Nanobody replacements against UPF0223 protein YfdD

The target is UPF0223 protein YfdD, from Bacilli.

Target sequence: MKENYNYPLDLSWSTTEMTEVLSFFNQVEKFYESKVEKEVFLESYNAFKKIVPSKMQEKQLGRDFELSSGYSLYHAVKEVKASGKRFVSADKA

Starting nanobody, numbered sequentially along the chain: QLQLVESGGGLVQAGGSMRLSCAASRNIINYIVGWHRQAPGKQRELVAKIDGTSPEYADSVKGRFTISRDNTKNTVYLQMNSLKVEDTAVYYCAASPKGRLNAYWGQGTQVTVSS

Co-folded model of the target and the binder:
């Protein structure tokens, strides 16, 4: 069972917006815990960016999420974008 | 610093009802308060939220669940009716002042719906 940790959310977001943000956090979780499909991950990231278009706010969310979960939004996005593979996961090199 | 404590969870038969409470350590009149849930192996999802007197609900619970608040008791409630097995999850209370990116979260209360 996954350990409980806090998600950095703005509760003023609409129900649809909050669902999209949580869905993107779940894609980042899957990247570290198993694997993600590149196209699905990037579609989720793009939906997230429409809700959080400010780079400053994105970085703040990323920092807060990493402090609570241990997972880096920045690293996940960078690795998925750079990959030529359909399925991508955190490198365990 | 705001502390949230959920209560009211437990075991209930499908078709039954249950009321969850979220008690806040201070006045929450200027907070948006929501209930989220997470079943094993699933992502956390919004169930309901309330901003002032304006509730919003996830489609999966509309017509079955009601969120309400009592500001004199610093408490938010989730009345759950017509419960289904798929409502089984840990339910978390969350609250944030408007425009803040980081919510305060409770520890969660388990709701188990048996058939």
């Amino acid at each position: 069972m996954k350990e409980n940790y806090n998600y950095p959310l703005d509760l003023s977001w609409s129900t649809t917006e909050m669902t999209e943000v949580l869905s993107f956090f779940n894609q980042v979780e899957k990247f570290y815990e198993s694997k993600v499909e590149k196209e699905v991950f990037l579609e989720s990231y793009n939906a997230f960016k429409k809700i959080v278009p400010s780079k400053m706010q994105e970085k703040q969310l990323g920092r807060d999420f990493e402090l609570s979960s241990g997972y880096s939004l920045y690293h996940a996005v960078k690795e998925v974008k750079a990959s030529g593979k359909r399925f991508v996961s955190a490198d365990k090199a | 610093q705001l502390q949230l404590v959920e209560s009211g969870g437990g075991l209930v038969q499908a078709g039954g009802s249950m009321r969850l409470s979220c008690a806040a350590s201070r006045n929450i009149i200027n907070y948006i308060v929501g209930w989220h849930r997470q079943a094993p192996g699933k992502q956390r999802e919004l169930v309901a939220k309330i901003d002032g007197t304006s509730p919003e609900y996830a489609d999966s619970v509309k017509g079955r669940f009601t969120i309400s608040r009592d500001n004199t008791k610093n408490t938010v409630y989730l009345q759950m009716n017509s419960l289904k097995v798929e409502d089984t999850a840990v339910y978390y209370c969350a609250a944030s002042p408007k425009g803040r990116l980081n919510a305060y979260w409770g520890q969660g209360t388990q709701v188990t719906v048996s058939s």

All structures and outcomes here are computed predictions, and none has been checked by experiment.

1. Should we worry that Lys49→Ser + Ser96→Asp might harm binding? The binder's Lys49 in CDR2 hydrogen-bonds to the backbone of target Leu11 and Trp13, while its Ser96 in CDR3 rests on Leu11 and bonds to that residue's backbone. Prediction: Yes, binding is expected to be far worse. The candidate cannot be placed reliably on the target. Serine is probably too short to replace lysine's bonds, and aspartate may be unwelcome beside a leucine, but their effects cannot be separated.

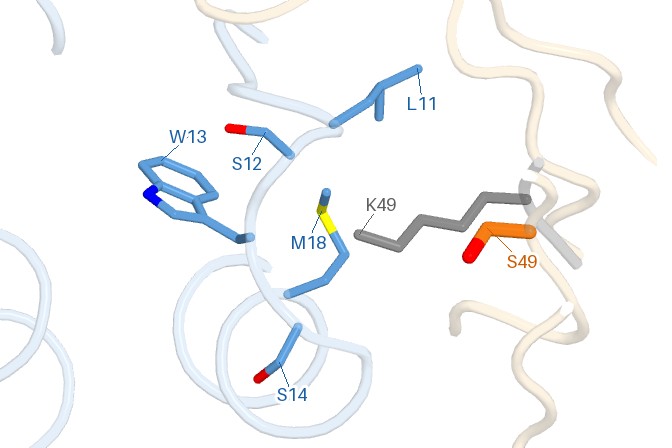
Lys49→Ser is shown with the old side chain in gray, the new one in orange, and target residues including Leu11, Ser12 and Trp13 in blue. The close-ups each come from a single predicted structure, whose polar contacts are dashed; the description keeps to bonds found in a majority of the models.

2. Where does Ala94→Asp + Ala95→Gly stand relative to the parent sequence, the best design so far? Both CDR3 alanines graze target Leu11. Prediction: Far behind it in modelled binding. No dependable complex emerges. A charge near Leu11 may be costly, or the pair may unsettle the base of the loop.

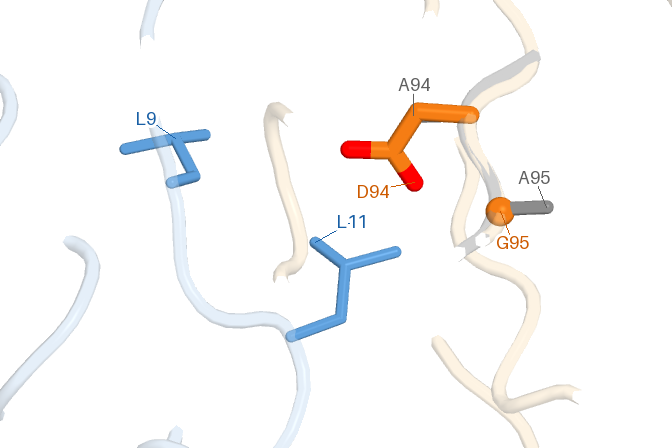
Ala94→Asp + Ala95→Gly is overlaid on the parent's pose beside target Leu9 and Leu11.

3. Is Ile32→Tyr affinity-enhancing, affinity-reducing or neutral? Ile32, in CDR1, lies against target Leu11 and Ser12. Prediction: Strongly affinity-reducing in the model. The binding geometry becomes uncertain, and here a single replacement is responsible. Tyrosine's ring and hydroxyl plausibly need more room than this site offers.

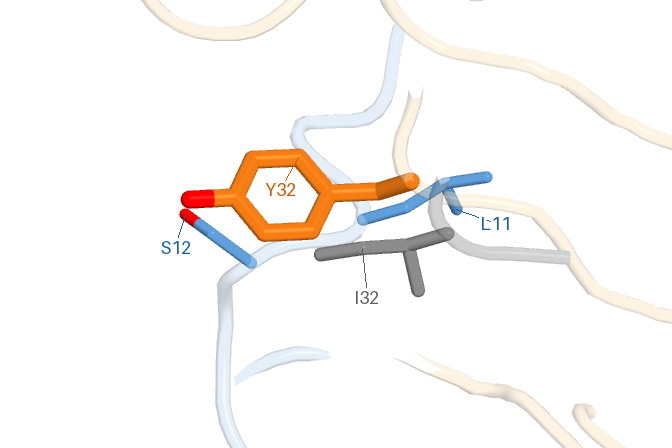
Ile32→Tyr is shown with target Leu11 and Ser12.

4. Does Leu101→Thr weaken binding? Leu101, in CDR3, shares a backbone-to-backbone hydrogen bond with target Leu9 and contacts target Trp13, Gln57 and Leu61. Prediction: No, it strengthens computed binding, and this candidate becomes the parent sequence. Threonine keeps the backbone bond and the Trp13 contact, and now fits against target Leu9 and Asp10. Elsewhere, binder Gln43 gains a hydrogen bond to target Ser23. Closer engagement of the target loop may explain the gain.

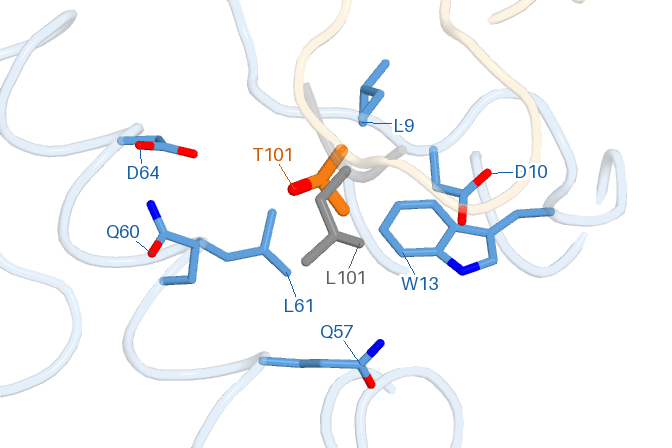
Leu101→Thr is shown among target Leu9, Asp10, Trp13, Gln57 and Leu61.

5. If we introduce Ser96→Gly + Lys98→Arg into CDR3, does binding go down? Ser96 contacts target Leu11 and bonds to its backbone, whereas Lys98 has no consistent partner. Prediction: No, modelled binding goes up, and both replacements are carried forward. Gly96 loses the bond and only brushes Leu11, and Arg98 lightly meets target Asp10 and Ser12. Binder Gly99 gains a backbone hydrogen bond to Asp10, binder Ala103 settles against Leu11, and binder Glu56 bonds to the backbone of target Thr15, although the Gln43 bond disappears. CDR3 may be seating itself better, but neither replacement can take sole credit.

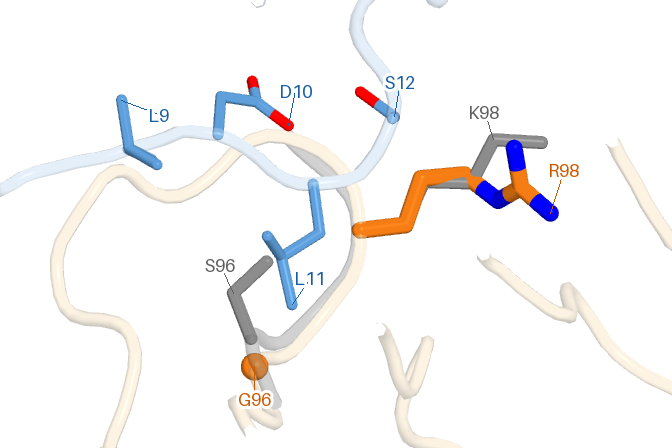
Ser96→Gly + Lys98→Arg is shown along target Leu9, Asp10, Leu11 and Ser12.

6. Should we be concerned about binding with Gly96→Leu + Thr101→Gln? In CDR3, Gly96 skims target Leu11, while Thr101 pairs with the backbone of target Leu9 and nestles among Leu9, Asp10, Trp13 and Leu61. Prediction: Yes, binding is expected to worsen greatly. The model finds no convincing arrangement for the two proteins. Both side chains grow, so crowding between CDR3 and the target is a reasonable guess, with either or both to blame.

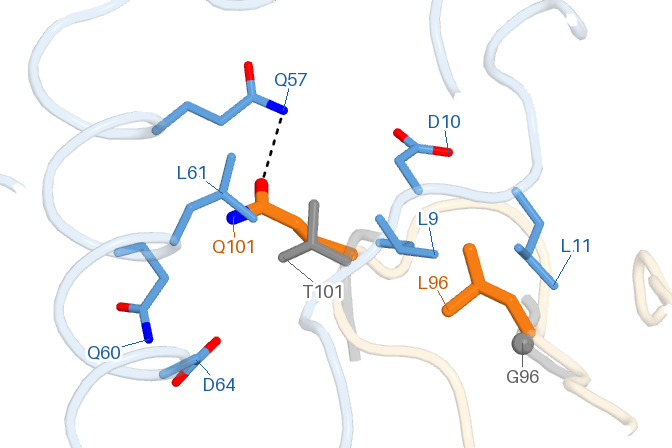
Gly96→Leu + Thr101→Gln is shown with target Leu9, Asp10, Leu11 and Leu61.

7. Where does Ala58→Asn + Ala94→Gly rank against the parent sequence? Ala58 in CDR2 just reaches target Thr15, and Ala94 in CDR3 just reaches target Leu11. Prediction: Far behind it in computed binding. Those light contacts persist, but the framework's contacts change. Binder Arg44 loses its hydrogen bond to target Asn4 as binder Tyr92 gains one, and binder Trp105 loses its bond to the backbone of target Tyr7 while gaining contact with Leu11. Removing the methyl group at 94 might let its neighbours shift, though Asn58 could also contribute.

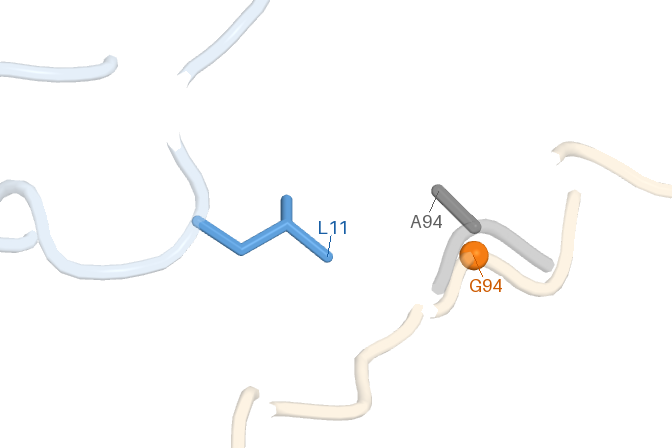
Ala94→Gly is shown beside target Leu11.

8. Is Glu56→Gln + Arg98→Trp affinity-enhancing, affinity-reducing or neutral? Glu56 in CDR2 hydrogen-bonds to both the backbone and side chain of target Thr15, and Arg98 in CDR3 grazes target Asp10 and Ser12. Prediction: Strongly affinity-reducing, as modelled. There is no trustworthy complex to inspect. Glutamine is a weaker hydrogen-bond acceptor than glutamate, and tryptophan brings a large ring to a polar patch, so either could matter.

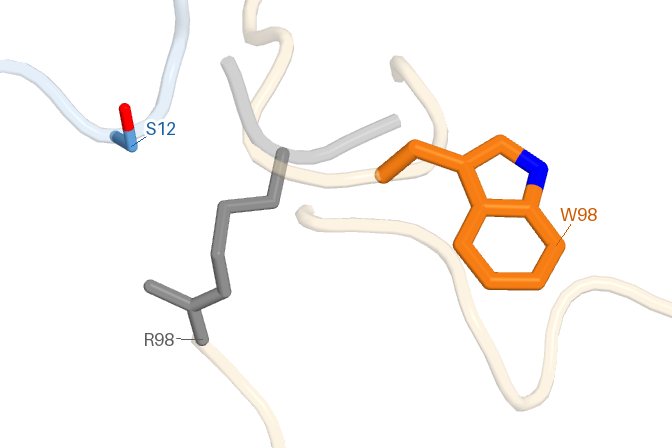
Arg98→Trp is overlaid on the parent's pose beside target Ser12.

9. Does Pro97→Leu weaken binding? Pro97 sits in CDR3 and makes no lasting contact with the target. Prediction: No, it is expected to strengthen binding, and Leu97 joins the parent sequence. Leucine only brushes target Asp10. Binder Gln43 regains its bond to target Ser23, while binder Ala103 loses its packing against target Leu11. These contacts hardly explain the gain, but removing proline's ring may free the loop to take a more suitable shape.

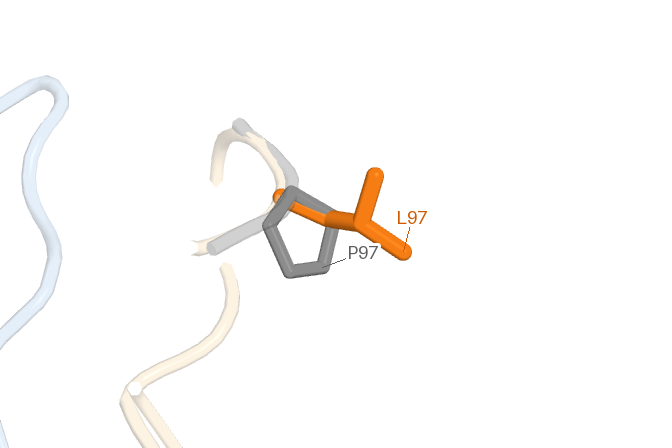
Pro97→Leu is shown with no target residue close enough to draw.

10. If we introduce Gly99→Asp, does binding go down? The backbone of this CDR3 glycine hydrogen-bonds to target Asp10. Prediction: No, computed binding holds about steady, and the parent sequence keeps glycine. The bond survives, although the new carboxylate lies close to the like charge of Asp10. Because the bond uses the main chain, it probably tolerates a change of side chain, and water may soften the repulsion.

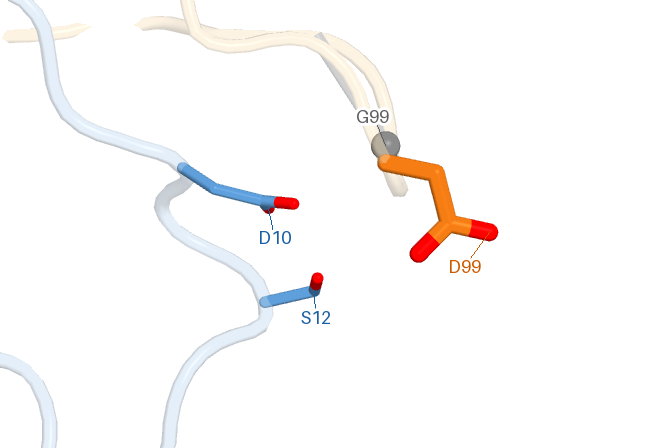
Gly99→Asp is shown with target Asp10 and Ser12.

11. Should we worry that Thr101→Ala + Asn102→Val might harm binding? In CDR3, Thr101 bonds to the backbone of target Leu9 and contacts Leu9, Asp10, Trp13 and Leu61, while Asn102 skims Leu9. Prediction: Yes, binding is expected to worsen. Ala101 retains only the Leu61 contact, losing even the backbone bond, and Val102 lightly meets target Leu9 and Asp64. Alanine may be too small to hold this segment in place, although valine's share is unknown.

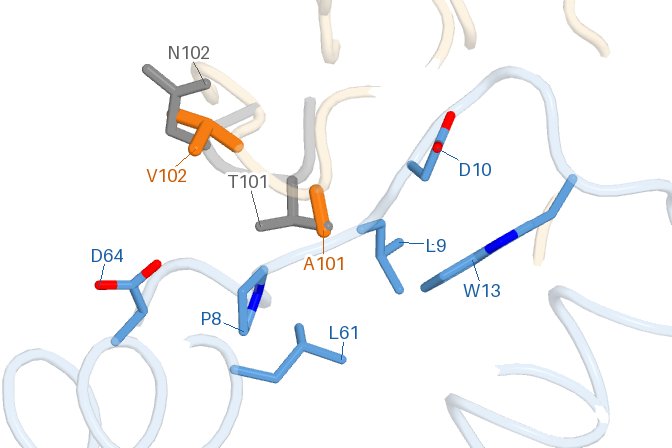
Thr101→Ala + Asn102→Val is shown among target Leu9, Asp10, Trp13, Leu61 and Asp64.

12. Where does Tyr57→Phe stand relative to the parent sequence? Tyr57, in CDR2, has only marginal contact with target Thr15. Prediction: About level in modelled binding, so the replacement is not kept. Phenylalanine makes the same faint contact, which suggests that the tyrosine hydroxyl adds little to the interface.

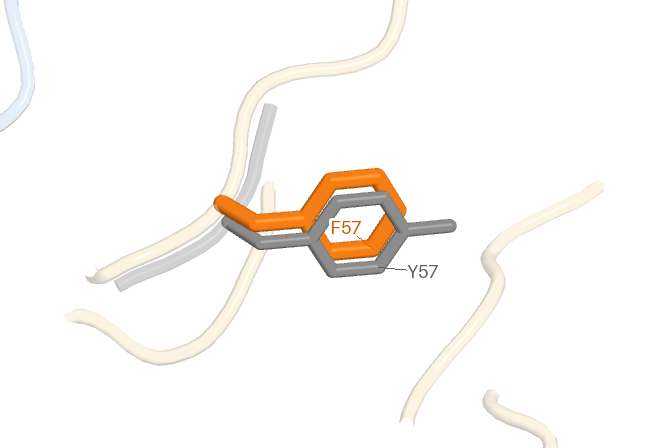
Tyr57→Phe is shown with no target residue near enough to include.

13. Would you class Tyr57→His as affinity-enhancing, affinity-reducing or neutral? We start again from the CDR2 tyrosine that grazes target Thr15. Prediction: Essentially neutral in the model, and tyrosine stays. Histidine has no persistent contact with the target. Since a smaller, more polar ring does about as well, this position appears peripheral.

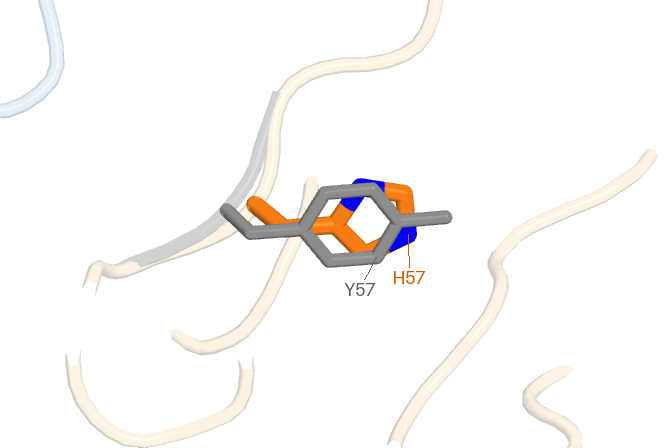
Tyr57→His is shown with no target residue within drawing distance.

14. Does Ile32→Pro + Leu97→Trp weaken binding? Ile32 in CDR1 rests on target Leu11 and Ser12, and Leu97 in CDR3 brushes target Asp10. Prediction: Yes, computed binding is weaker. Both new residues keep the contacts of the old ones, so the contacts do not explain the loss. Proline might strain the CDR1 backbone, or tryptophan might be awkward to accommodate.

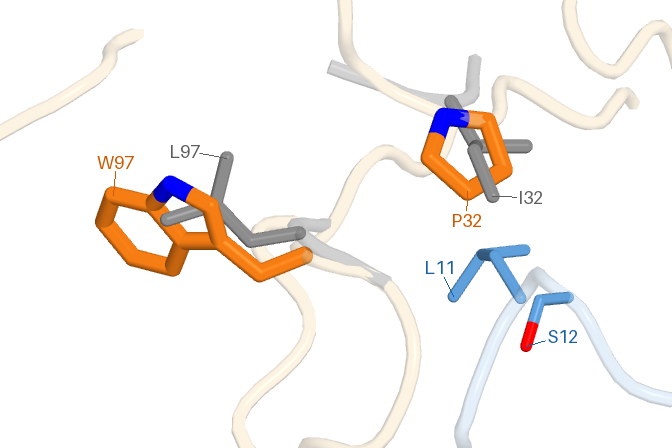
Ile32→Pro + Leu97→Trp is shown with target Leu11 and Ser12.

15. If we introduce Arg98→Leu, does binding go down? In the current parent sequence, this CDR3 arginine lies against target Ser12. Prediction: Yes, modelled binding drops. Leucine keeps only a glancing contact with Ser12. A branched hydrocarbon is probably a poor partner for this small polar residue, since it offers nothing to the hydroxyl.

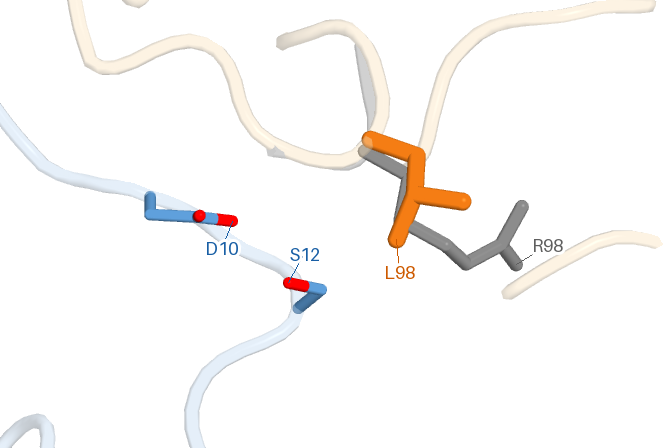
Arg98→Leu is shown with target Asp10 and Ser12.

16. Should we be concerned about binding with Arg100→Tyr? Arg100, in CDR3, only skims target Leu9 and Asp10. Prediction: No, it seems to leave computed binding alone, and the parent sequence is unchanged. Tyrosine touches the same two residues just as lightly. Despite the nearby aspartate, a positive charge here appears dispensable.

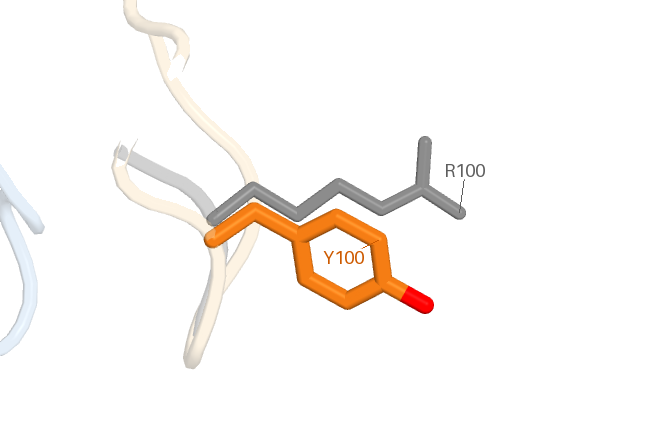
Arg100→Tyr is shown with no target residue close enough to appear.

17. Where does Glu56→Ser + Ala103→Trp rank against the parent sequence? Glu56 in CDR2 now rests against target Thr15, and Ala103 in CDR3 grazes target Tyr7 and Leu9. Prediction: Far behind it in expected binding. The model cannot settle on a reliable complex. Tryptophan may crowd the target loop, and serine may fall short of Thr15, but the candidate does not tell us which matters more.

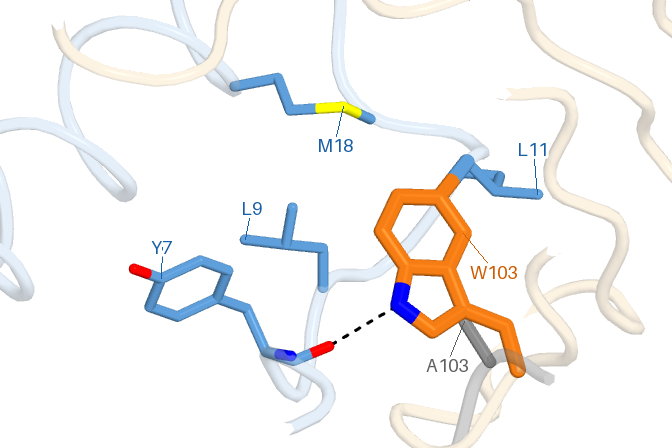
Ala103→Trp is overlaid on the parent's pose with target Tyr7, Leu9, Leu11 and Met18.

18. Is Thr101→Phe affinity-enhancing, affinity-reducing or neutral? Recall that this CDR3 threonine pairs with the backbone of target Leu9 and contacts Leu9, Asp10, Trp13 and Leu61. Prediction: Roughly neutral in the model, so threonine stays. Phenylalanine preserves the backbone bond and the contacts with Asp10, Trp13 and Leu61, and extends to target Gln57 and Gln60. Small size is therefore unlikely to explain threonine's advantage over leucine. Contact with Asp10, which threonine and phenylalanine share, fits the results better.

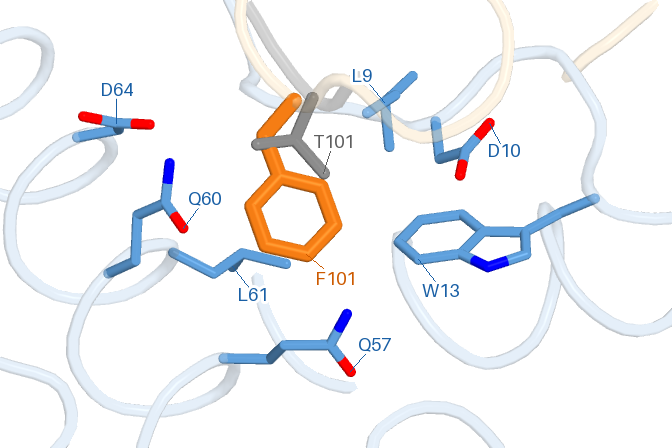
Thr101→Phe is shown among target Leu9, Asp10, Trp13, Gln57, Gln60 and Leu61.

19. Does Arg98→His weaken binding? The CDR3 arginine again starts out against target Ser12. Prediction: No, modelled binding looks unaffected, and arginine is retained. Histidine keeps that contact and adds a hydrogen bond to Ser12, without a clear overall gain. Set beside leucine, it suggests that polarity matters more here than a full positive charge.

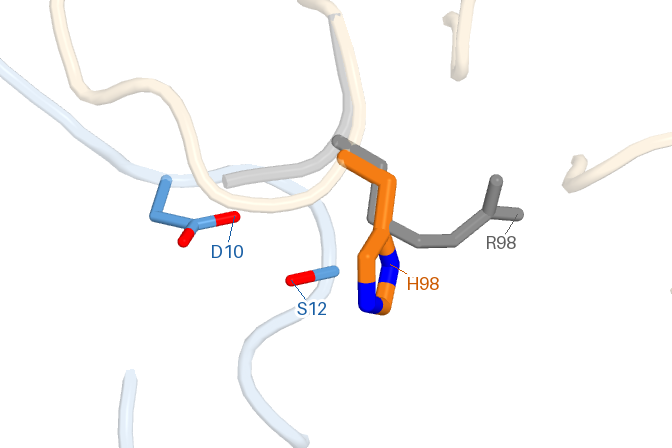
Arg98→His is shown with target Asp10 and Ser12.

The best design overall is candidate 9, which carries Ser96→Gly + Pro97→Leu + Lys98→Arg + Leu101→Thr. It is predicted to bind far better than the starting nanobody, with moderate confidence in the modelled interface.

Final sequence: QLQLVESGGGLVQAGGSMRLSCAASRNIINYIVGWHRQAPGKQRELVAKIDGTSPEYADSVKGRFTISRDNTKNTVYLQMNSLKVEDTAVYYCAAGLRGRTNAYWGQGTQVTVSS

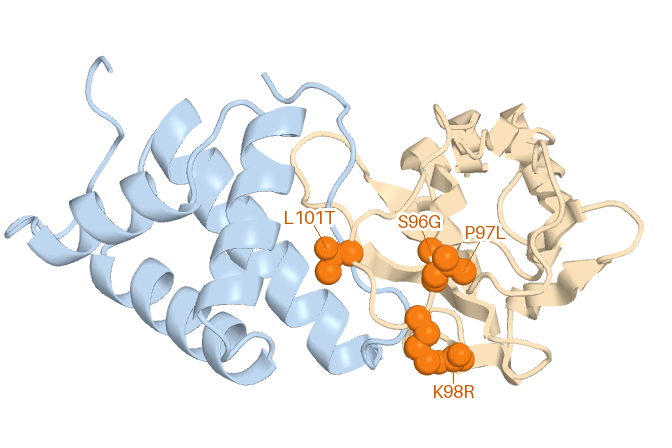
The whole final complex is shown with the target in pale blue, the binder in pale orange, and the side chains that differ from the start as orange spheres.

What, then, does this target want? The predictions favor a binder that follows the target loop from Asn6 to Trp13 and hydrogen-bonds to its backbone. Binder Lys49 donates bonds to Leu11 and Trp13, binder Thr101 pairs with Leu9, and binder Trp105 bonds to Tyr7, while the main chain of binder Gly99 engages Asp10. The aliphatic Ile32 of CDR1 covers target Leu11 and Ser12, and Glu56 of CDR2 meets target Thr15. Framework residues His36, Gln43, Arg44 and Leu46 extend the interface, although none is varied here.

Within CDR3, the predictions favor leucine over proline at 97, a polar arginine or histidine at 98, and a residue at 101 that keeps the backbone bond while reaching target Asp10 and Trp13, as threonine and phenylalanine do. Glycine at 96 and alanines at 94, 95 and 103 also look suitable, though that evidence comes from paired replacements. Binder positions 57, 99 and 100 tolerate the alternatives tried.

The predictions argue most directly against tyrosine at 32 and leucine at 98. With less certainty about the individual cause, they also discourage replacing Lys49, Glu56 or Ala94, putting proline at 32, trimming 101 to alanine, and adding bulk or charge at the small CDR3 positions that face target Leu9 and Leu11.